# A nanobody against a bacterial lipoprotein, swap by swap

The surface that this nanobody covered on its target, a bacterial lipoprotein, was assembled from loops, short helices and strands. It mixed charged side chains with aromatic and aliphatic ones, and the binder met it mostly through its third complementarity-determining loop, CDR3.

Target sequence: MRVISFLTLPLVLAACSPSSPPAGDALFSTLSDLCGQAFEGRVVSDDPRDADWASEILTLHVRECTPGQLRMPMHVGDNRSRTFVLSRVAGGLEFKHEHRHEDGIEDVLSQYGGTTVATPTESHAEFPADQFTRVLFDREGIAVSMQNVWSITLTDTTFTYALDRPGRHFEAEFDLTEPVDAPPPPWGAG

Starting nanobody: QVQLVETGGGLVQAGGSLRLSCAASGSTSSINMMGWFRQAPGKEREFVATIRIGSGRTYYADSVKGRFTISRDNGKNMVYLQMHSLKPEDTAIYYCAAFVTYKWLEGVEYEYWGQGTQVTVSS

Predicted complex (target, then binder):
Amino acid sequence: MRVISFLTLPLVLAACSPSSPPAGDALFSTLSDLCGQAFEGRVVSDDPRDADWASEILTLHVRECTPGQLRMPMHVGDNRSRTFVLSRVAGGLEFKHEHRHEDGIEDVLSQYGGTTVATPTESHAEFPADQFTRVLFDREGIAVSMQNVWSITLTDTTFTYALDRPGRHFEAEFDLTEPVDAPPPPWGAG
Amino acid sequence: QVQLVETGGGLVQAGGSLRLSCAASGSTSSINMMGWFRQAPGKEREFVATIRIGSGRTYYADSVKGRFTISRDNGKNMVYLQMHSLKPEDTAIYYCAAFVTYKWLEGVEYEYWGQGTQVTVSS
């Protein structure tokens, strides 16, 4: 009399350990959660080269959002030429400026910015001018700007855009607590 | 290319006056701002006074308000800095600067600098 033993094979569930979030993920995701909203801001720095900016109300619009990219027009009064383009990339975030004229044609000084080198925090990222940007600025005769470092700082209540280089500081601050109506689209958006 | 040439620097007693001049030549049609910056030994270059071409609007550092006046000769691409009530703290190299600035190009601007002129204020 042969007893057939059922071999019960234990089911080994391979537990996938969560990987660490990509660098800059928290900051990007917080901005992405603001999608569709617009905010007013002002220049808070005091360099006289920015006086025309300082006389205007700024409007930031988190306008077009994908899992990998945010397109955020930043209007300077009635000037709608500028769009911030924040992208997830290997090792962090990339921050670029797209500029278009009123007729929609892209400006020569466009697509400049950089990729994070220092690891972003949940609230702060720095973008030193990348090689494309340094080549562009040198070619266009603005070589001092090759040392530009842009930054984004994000709190519960503010978005801060800043630029720094030796002898130069620009800072604009936007109030996230009081969204405004969506502004007109950036120039060249259909 | 834009060239800037400063004149009018020198040695002056405290409480005295000087007038600096800056002549711009070359491809000047796009310049929309001119001004004066200064650098004392061991310090960073600092803003002194600027003037918007076109509107004529002027801006001054707090340390010079009421003592310095920036002005422009519309027909000759000349910018002046009239300095009164000079103090030893005003001792520096004074640089003329010209800029092409745009509302949408913060910190991304065309800059032209002169070689500087020394101002020395003795006590």

All structures and effects on binding described here were computed, and none was measured. Residues are numbered sequentially along each chain, without an antibody numbering scheme.

In the starting model, binder residues 103 to 111 of CDR3 ran across target residues that included Trp53, Arg82, Phe137 and Arg165. Side chains from CDR1, CDR2 and the framework gathered near the target's Pro48. Each variant was built on the best design so far, called the template, and compared with it.

## K103R and E106D

The variant carrying K103R and E106D in CDR3 was predicted to bind about as well as the template. Both swaps preserved charge. The binder's Lys103 had formed a salt bridge with target Glu56, whereas Arg103 lay against target Asn79, keeping the backbone hydrogen bond to Trp53.

Asp106, though shorter than glutamate, retained the salt bridge to target Arg82, the hydrogen bond to Tyr161 and the packing on Trp53 and Phe170. The binder's Gly107 lost two backbone hydrogen bonds, while its Tyr59 reached target Pro48. Neither swap was kept.

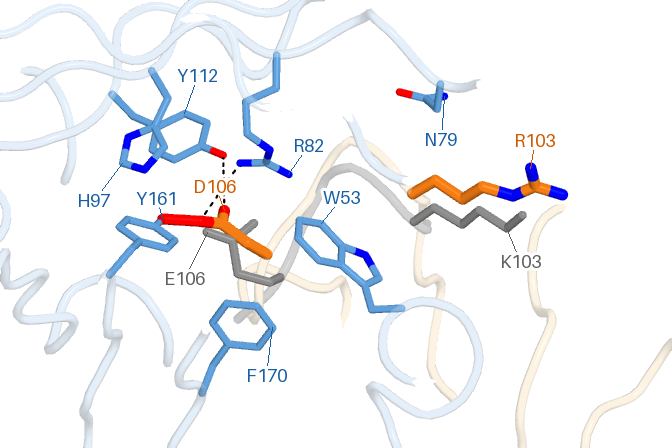
K103R and E106D are shown with target residues including Trp53, Asn79, Arg82 and Tyr161, with old side chains in gray, new ones in orange and the target's residues in blue. Each close-up shows one of several predicted models, with close polar atoms joined by dashes; the discussion ignores those that don't recur across predictions.

## E106P

As a result of E106P, predicted affinity rose. Proline gave up the glutamate's salt bridge to target Arg82 and hydrogen bond to Tyr161, but still rested against Trp53 and Phe170. Elsewhere, the binder's Glu109 gained a backbone hydrogen bond to target Ser145, and its Arg52 bonded to the backbone of target Arg49.

A nonpolar ring may have suited these aromatic neighbors better than a carboxylate, which is costly to strip of water. Proline also restricts the backbone and may have steadied CDR3. This variant became the template.

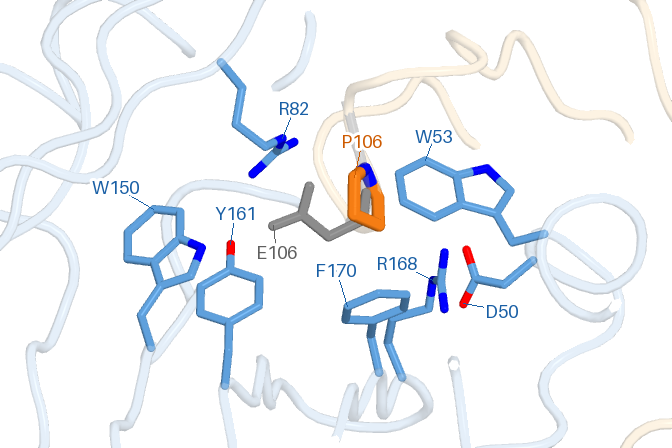
E106P is shown with target residues including Trp53, Arg82, Tyr161 and Phe170.

## V108A

Between the template and its V108A variant, the better predicted binder was the template. Val108 in CDR3 had nestled against the target's Tyr112 and Phe137. Alanine reached neither ring and only grazed Ile142 and Ser145, and the neighboring Glu109 lost its backbone bond to Ser145. Removing two methyl groups probably left a hydrophobic recess underfilled, and valine stayed.

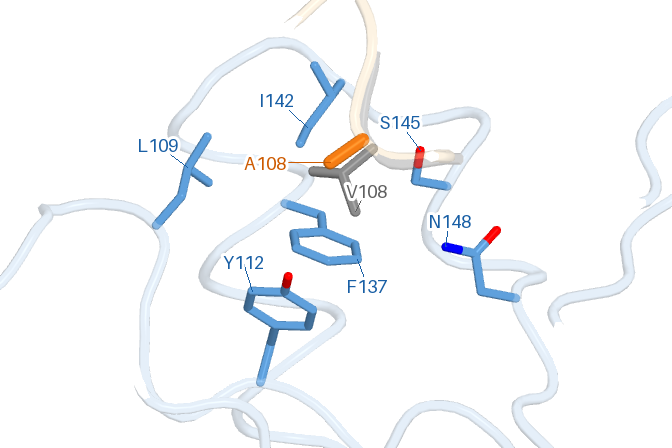
V108A is shown with target residues including Tyr112, Phe137, Ile142 and Ser145.

## E109Q and E111L

For the variant combining E109Q and E111L, the prediction was a large loss of binding. In the template, the binder's Glu109 formed salt bridges with target Arg49, Arg165 and Arg168. Glu111 shared the first two arginines and also touched Val144.

The variant could not be placed reliably on the target, so its new contacts were unknown. Removing both negative charges from a cluster of arginines was a plausible cause, though the pair did not reveal each swap's share. Both were dropped.

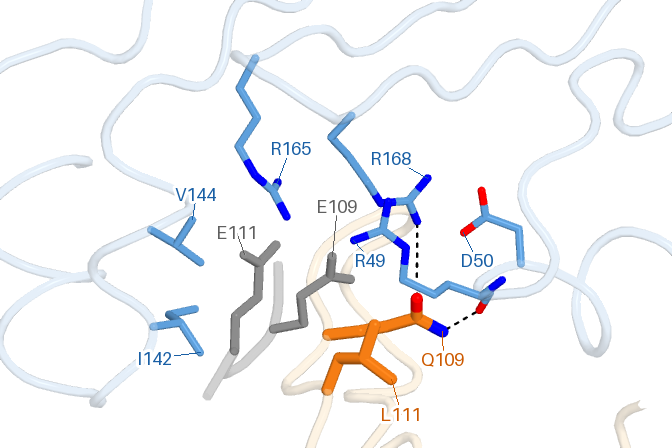
E109Q and E111L are shown with target residues including Arg49, Val144, Arg165 and Arg168.

## T50S

With T50S in CDR2, modelled affinity fell. Thr50 had packed against the target's Pro48, and serine, lacking the methyl group, scarcely reached it. Farther away, the binder's Trp104 lost contact with target Val76, and its Tyr110 lost a hydrogen bond to the backbone of target Glu140. The small nonpolar contact may have helped seat the whole nanobody, and threonine was retained.

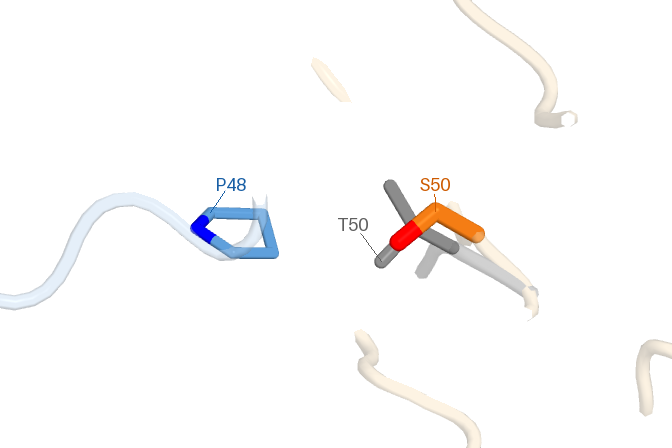
T50S is shown beside the target's Pro48.

## E109L

Set against the E109L variant, the template was by far the better predicted binder. Leucine is close to glutamate in size, but cannot replace its salt bridges to target Arg49, Arg165 and Arg168. No trustworthy binding arrangement emerged. Because Glu111 was still present, the result showed that changing position 109 alone could disrupt the modelled complex. The swap was discarded.

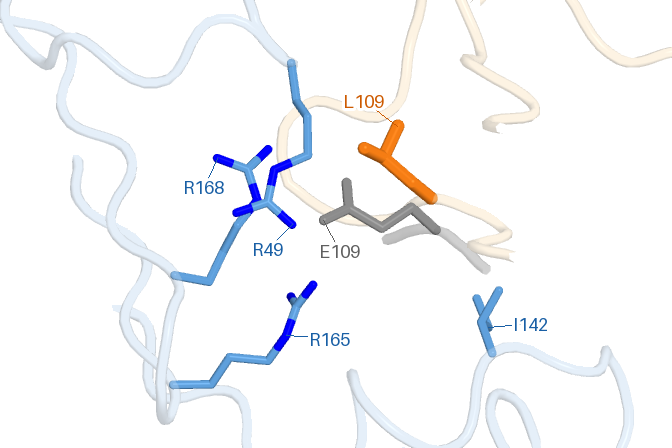
E109L is shown with the target's Arg49, Ile142, Arg165 and Arg168.

## E111Q

The E111Q variant showed a loss of predicted binding relative to the template. Glutamine kept the contact with target Val144 but lost the salt bridges to Arg49 and Arg165. The binder's Trp104 also parted from target Val76, and its Glu109 lost the backbone bond to Ser145. Since glutamine has nearly the shape of glutamate, the missing charge was the likely explanation. Glu111 remained.

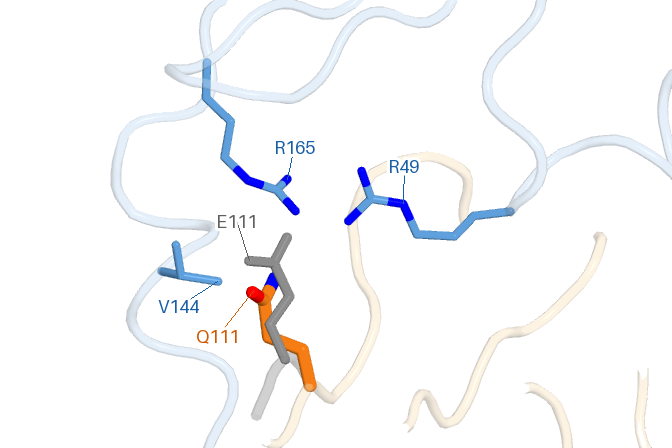
E111Q is shown with the target's Arg49, Val144 and Arg165.

## E109Y

As a result of E109Y, computed affinity dropped sharply, and the model offered no dependable placement of the binder. Tyrosine can form hydrogen bonds and stack against arginine, but it is bulky and neutral. It apparently could not stand in for a carboxylate shared among the target's Arg49, Arg165 and Arg168. The template was unchanged.

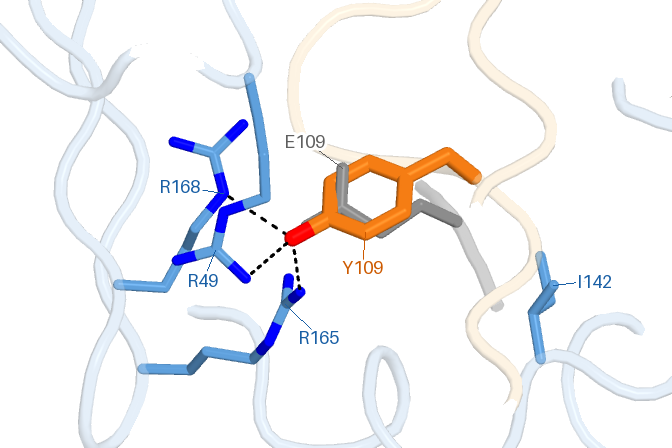
E109Y is shown among the target's Arg49, Ile142, Arg165 and Arg168.

## Y110T

Of the template and the Y110T variant, the variant was predicted to be much the better binder. Tyr110 in CDR3 had lain across target Glu140, Gly141 and Ile142, with a hydrogen bond to the Glu140 backbone. Threonine gave up that packing and bonded to the backbone of Gly141. The binder's Glu109 added packing against target Arg165, while its Met33 lost contact with Pro48.

These contacts did not readily explain so large a gain. Perhaps the smaller side chain let the flanking glutamates settle better against the arginines. This variant became the template.

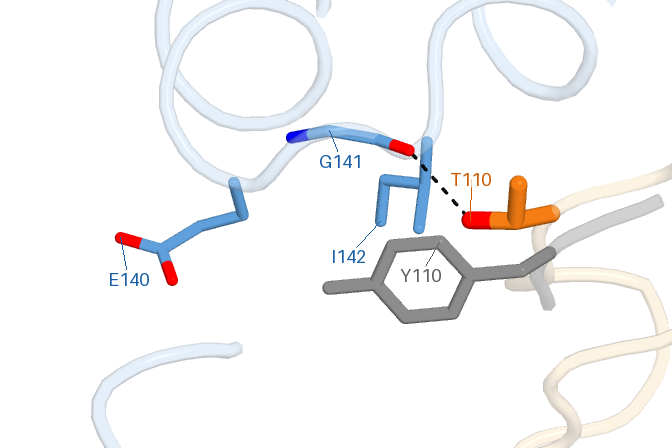
Y110T is shown with the target's Glu140, Gly141 and Ile142.

## K103R

Tested alone, K103R gave predicted binding on a par with the template. In this background, the binder's Lys103 had no consistent contact with the target. Arg103 made a salt bridge to target Asp52 and a backbone hydrogen bond to Trp53. A salt bridge near solvent often barely repays the cost of ordering and dehydrating its partners, which may have been the case here. Lysine stayed.

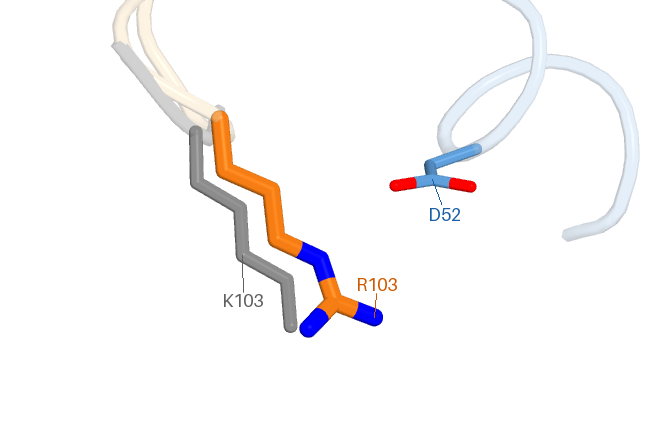
K103R is shown beside the target's Asp52.

## W104N

With W104N in CDR3, predicted affinity was neither gained nor lost to any clear degree. Trp104 had packed against target Val76 and Asn79. Asparagine lost Val76 but stayed against Asn79 and added a hydrogen bond to it, while the backbone bond to target Arg82 persisted. The new polar contact may have offset the lost packing, or the backbone may have mattered more than the side chain. The swap was not adopted.

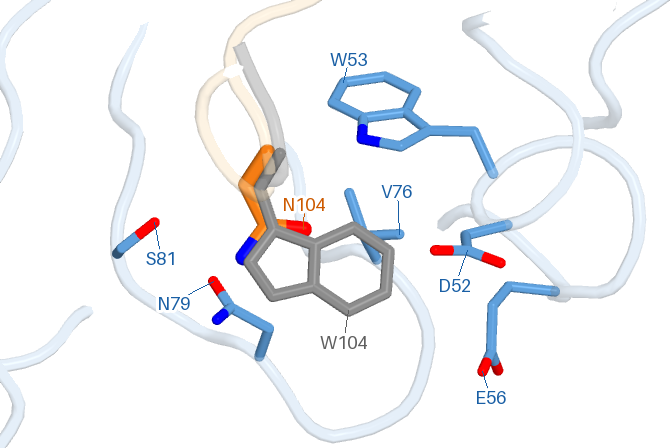
W104N is shown with target residues including Trp53, Val76 and Asn79.

## E111W

Between the template and the E111W variant, the predictions strongly preferred the template. The swap removed the carboxylate that had paired with target Arg49 and Arg165, and no reliable complex was obtained. Glutamine, also neutral, had cost less on an earlier template, suggesting that tryptophan added a problem of bulk to the loss of charge. Glutamate was kept.

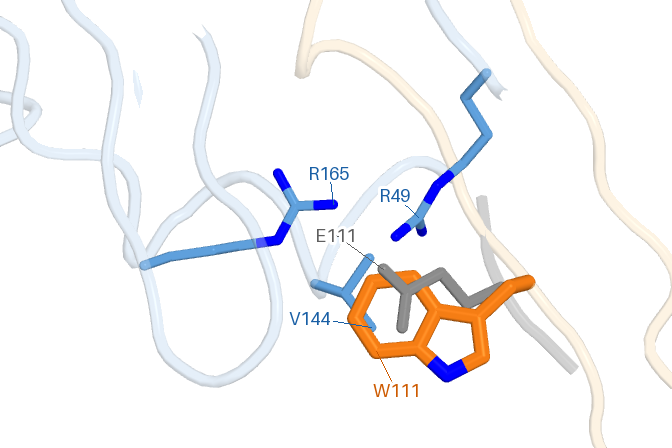
E111W is shown with the target's Arg49, Val144 and Arg165.

## F99Y and L105I

For the variant with F99Y and L105I, both in CDR3, the outcome was a large loss of predicted binding. Tyr99 lay against target Arg49, as phenylalanine had. Ile105 kept leucine's contacts with the target's His99 and Leu109 but lost Tyr112. The binder's Val108 also left Tyr112 and gained Ile142, while its Thr101 and Glu109 lost packing on target Arg49 and Arg165, respectively.

Isoleucine branches closer to the backbone and may have shifted the loop, or tyrosine's hydroxyl may have fitted poorly. The two effects could not be separated, and neither swap was kept.

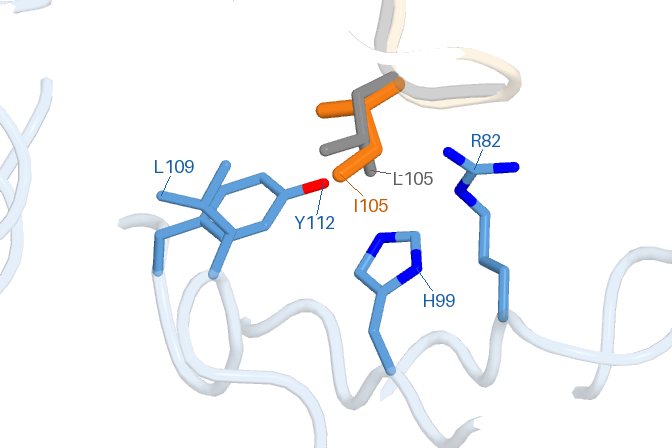
L105I is shown with the target's Arg82, His99, Leu109 and Tyr112.

## R52E and T101L

As a result of R52E in CDR2 and T101L in CDR3, modelled affinity improved. The binder's Arg52 had hydrogen-bonded to the backbone of target Arg49. Glu52 lost that bond and sat near the target's Asp52, a like charge that would ordinarily repel it. Leu101 packed against target Arg49, as threonine had.

The contacts left the gain unexplained. Leucine may have covered the arginine's aliphatic stem better, or a more negative binder may have suited this arginine-rich surface. Neither swap could be credited alone, and both entered the template.

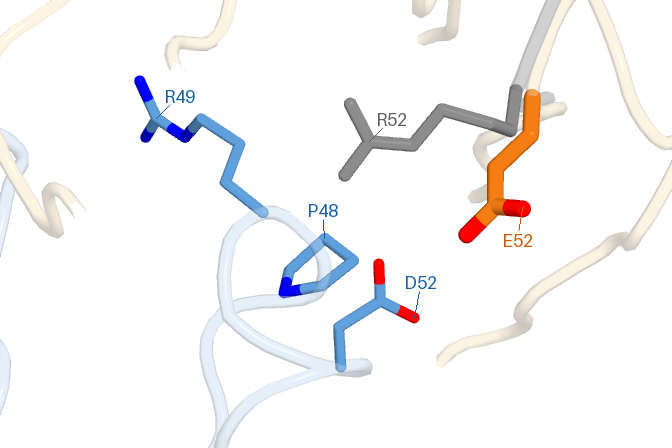
R52E is shown with the target's Pro48, Arg49 and Asp52.

## F99H

Of the template and the F99H variant, the template was expected to bind better. The binder's new histidine still lay against target Arg49, so the contacts offered no clear reason. A smaller, more polar ring may have been a poorer partner for arginine than phenylalanine's nonpolar face. Phe99 stayed.

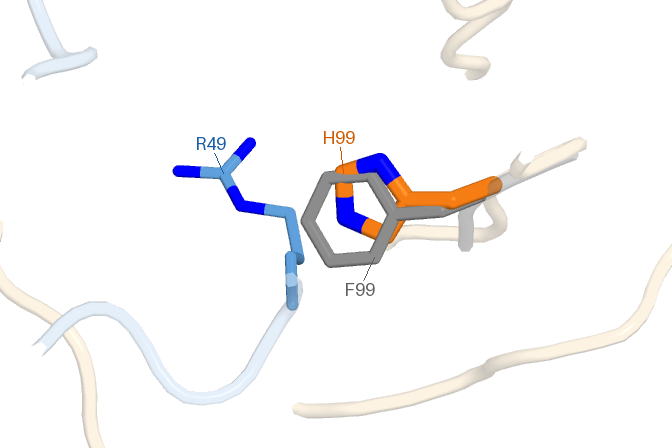
F99H is shown beside the target's Arg49.

## E109Y on the updated template

When E109Y was tried on the updated template, the result was a large loss of predicted binding. This time the complex could be interpreted. Tyr109 hydrogen-bonded to target Arg49, Arg165 and Arg168 and packed against the latter two, but all three salt bridges were gone, as was the backbone bond to Ser145.

The binder's Glu111 also lost its salt bridge to Arg165, and its Gly107 and Val108 lost contacts with target Asn148 and Tyr112, respectively. Reaching the same arginines with a neutral group was apparently no substitute for balancing their charge. The swap was dropped.

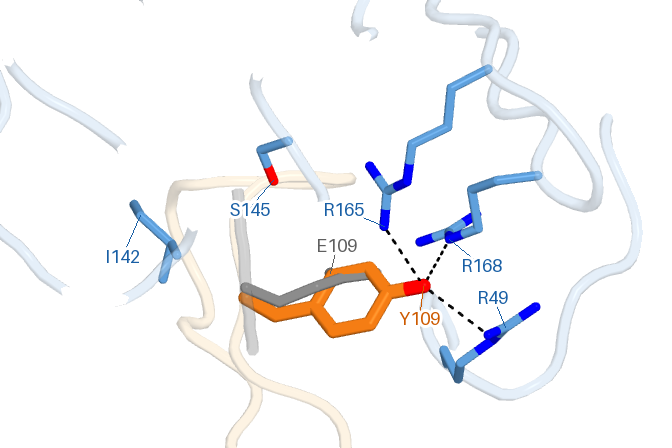
E109Y is shown with the target's Arg49, Ile142, Ser145, Arg165 and Arg168.

## What the predictions favored

The best design carried R52E, T101L, E106P and Y110T. It was predicted to bind far better than the starting nanobody, with a confidently modelled interface.

Final nanobody: QVQLVETGGGLVQAGGSLRLSCAASGSTSSINMMGWFRQAPGKEREFVATIEIGSGRTYYADSVKGRFTISRDNGKNMVYLQMHSLKPEDTAIYYCAAFVLYKWLPGVETEYWGQGTQVTVSS

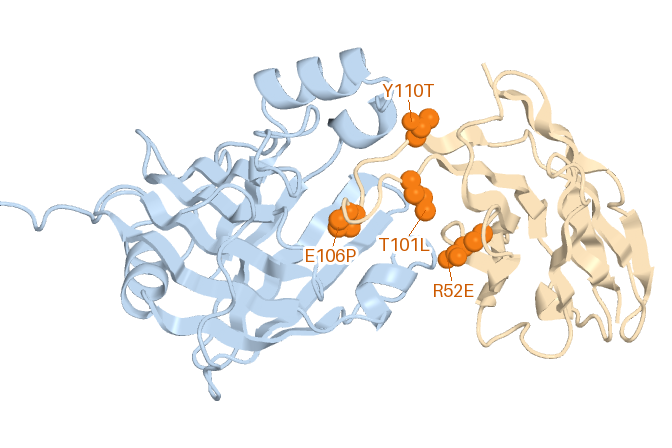
The whole final complex is shown with the target in pale blue, the binder in pale orange and the side chains that differ from the start as orange spheres.

Above all, the predictions favored negative charge facing the target's Arg49, Arg165 and Arg168, supplied by binder Glu109 and Glu111. Around this anchor they favored close nonpolar fits from the binder: Pro106 against Trp53 and Phe170, Val108 against Tyr112 and Phe137, Phe99 against Arg49, and the methyl-bearing Thr50 against Pro48. At binder position 110, a small threonine bonded to the target's backbone did much better than tyrosine.

Binder positions 103 and 104 tolerated the alternatives tried, while Glu52 and Leu101 were supported only as a pair. The changes to avoid, by these predictions, were neutral or bulky replacements for Glu109 or Glu111, trimming Val108 or Thr50, histidine at 99, and the combination of Tyr99 with Ile105.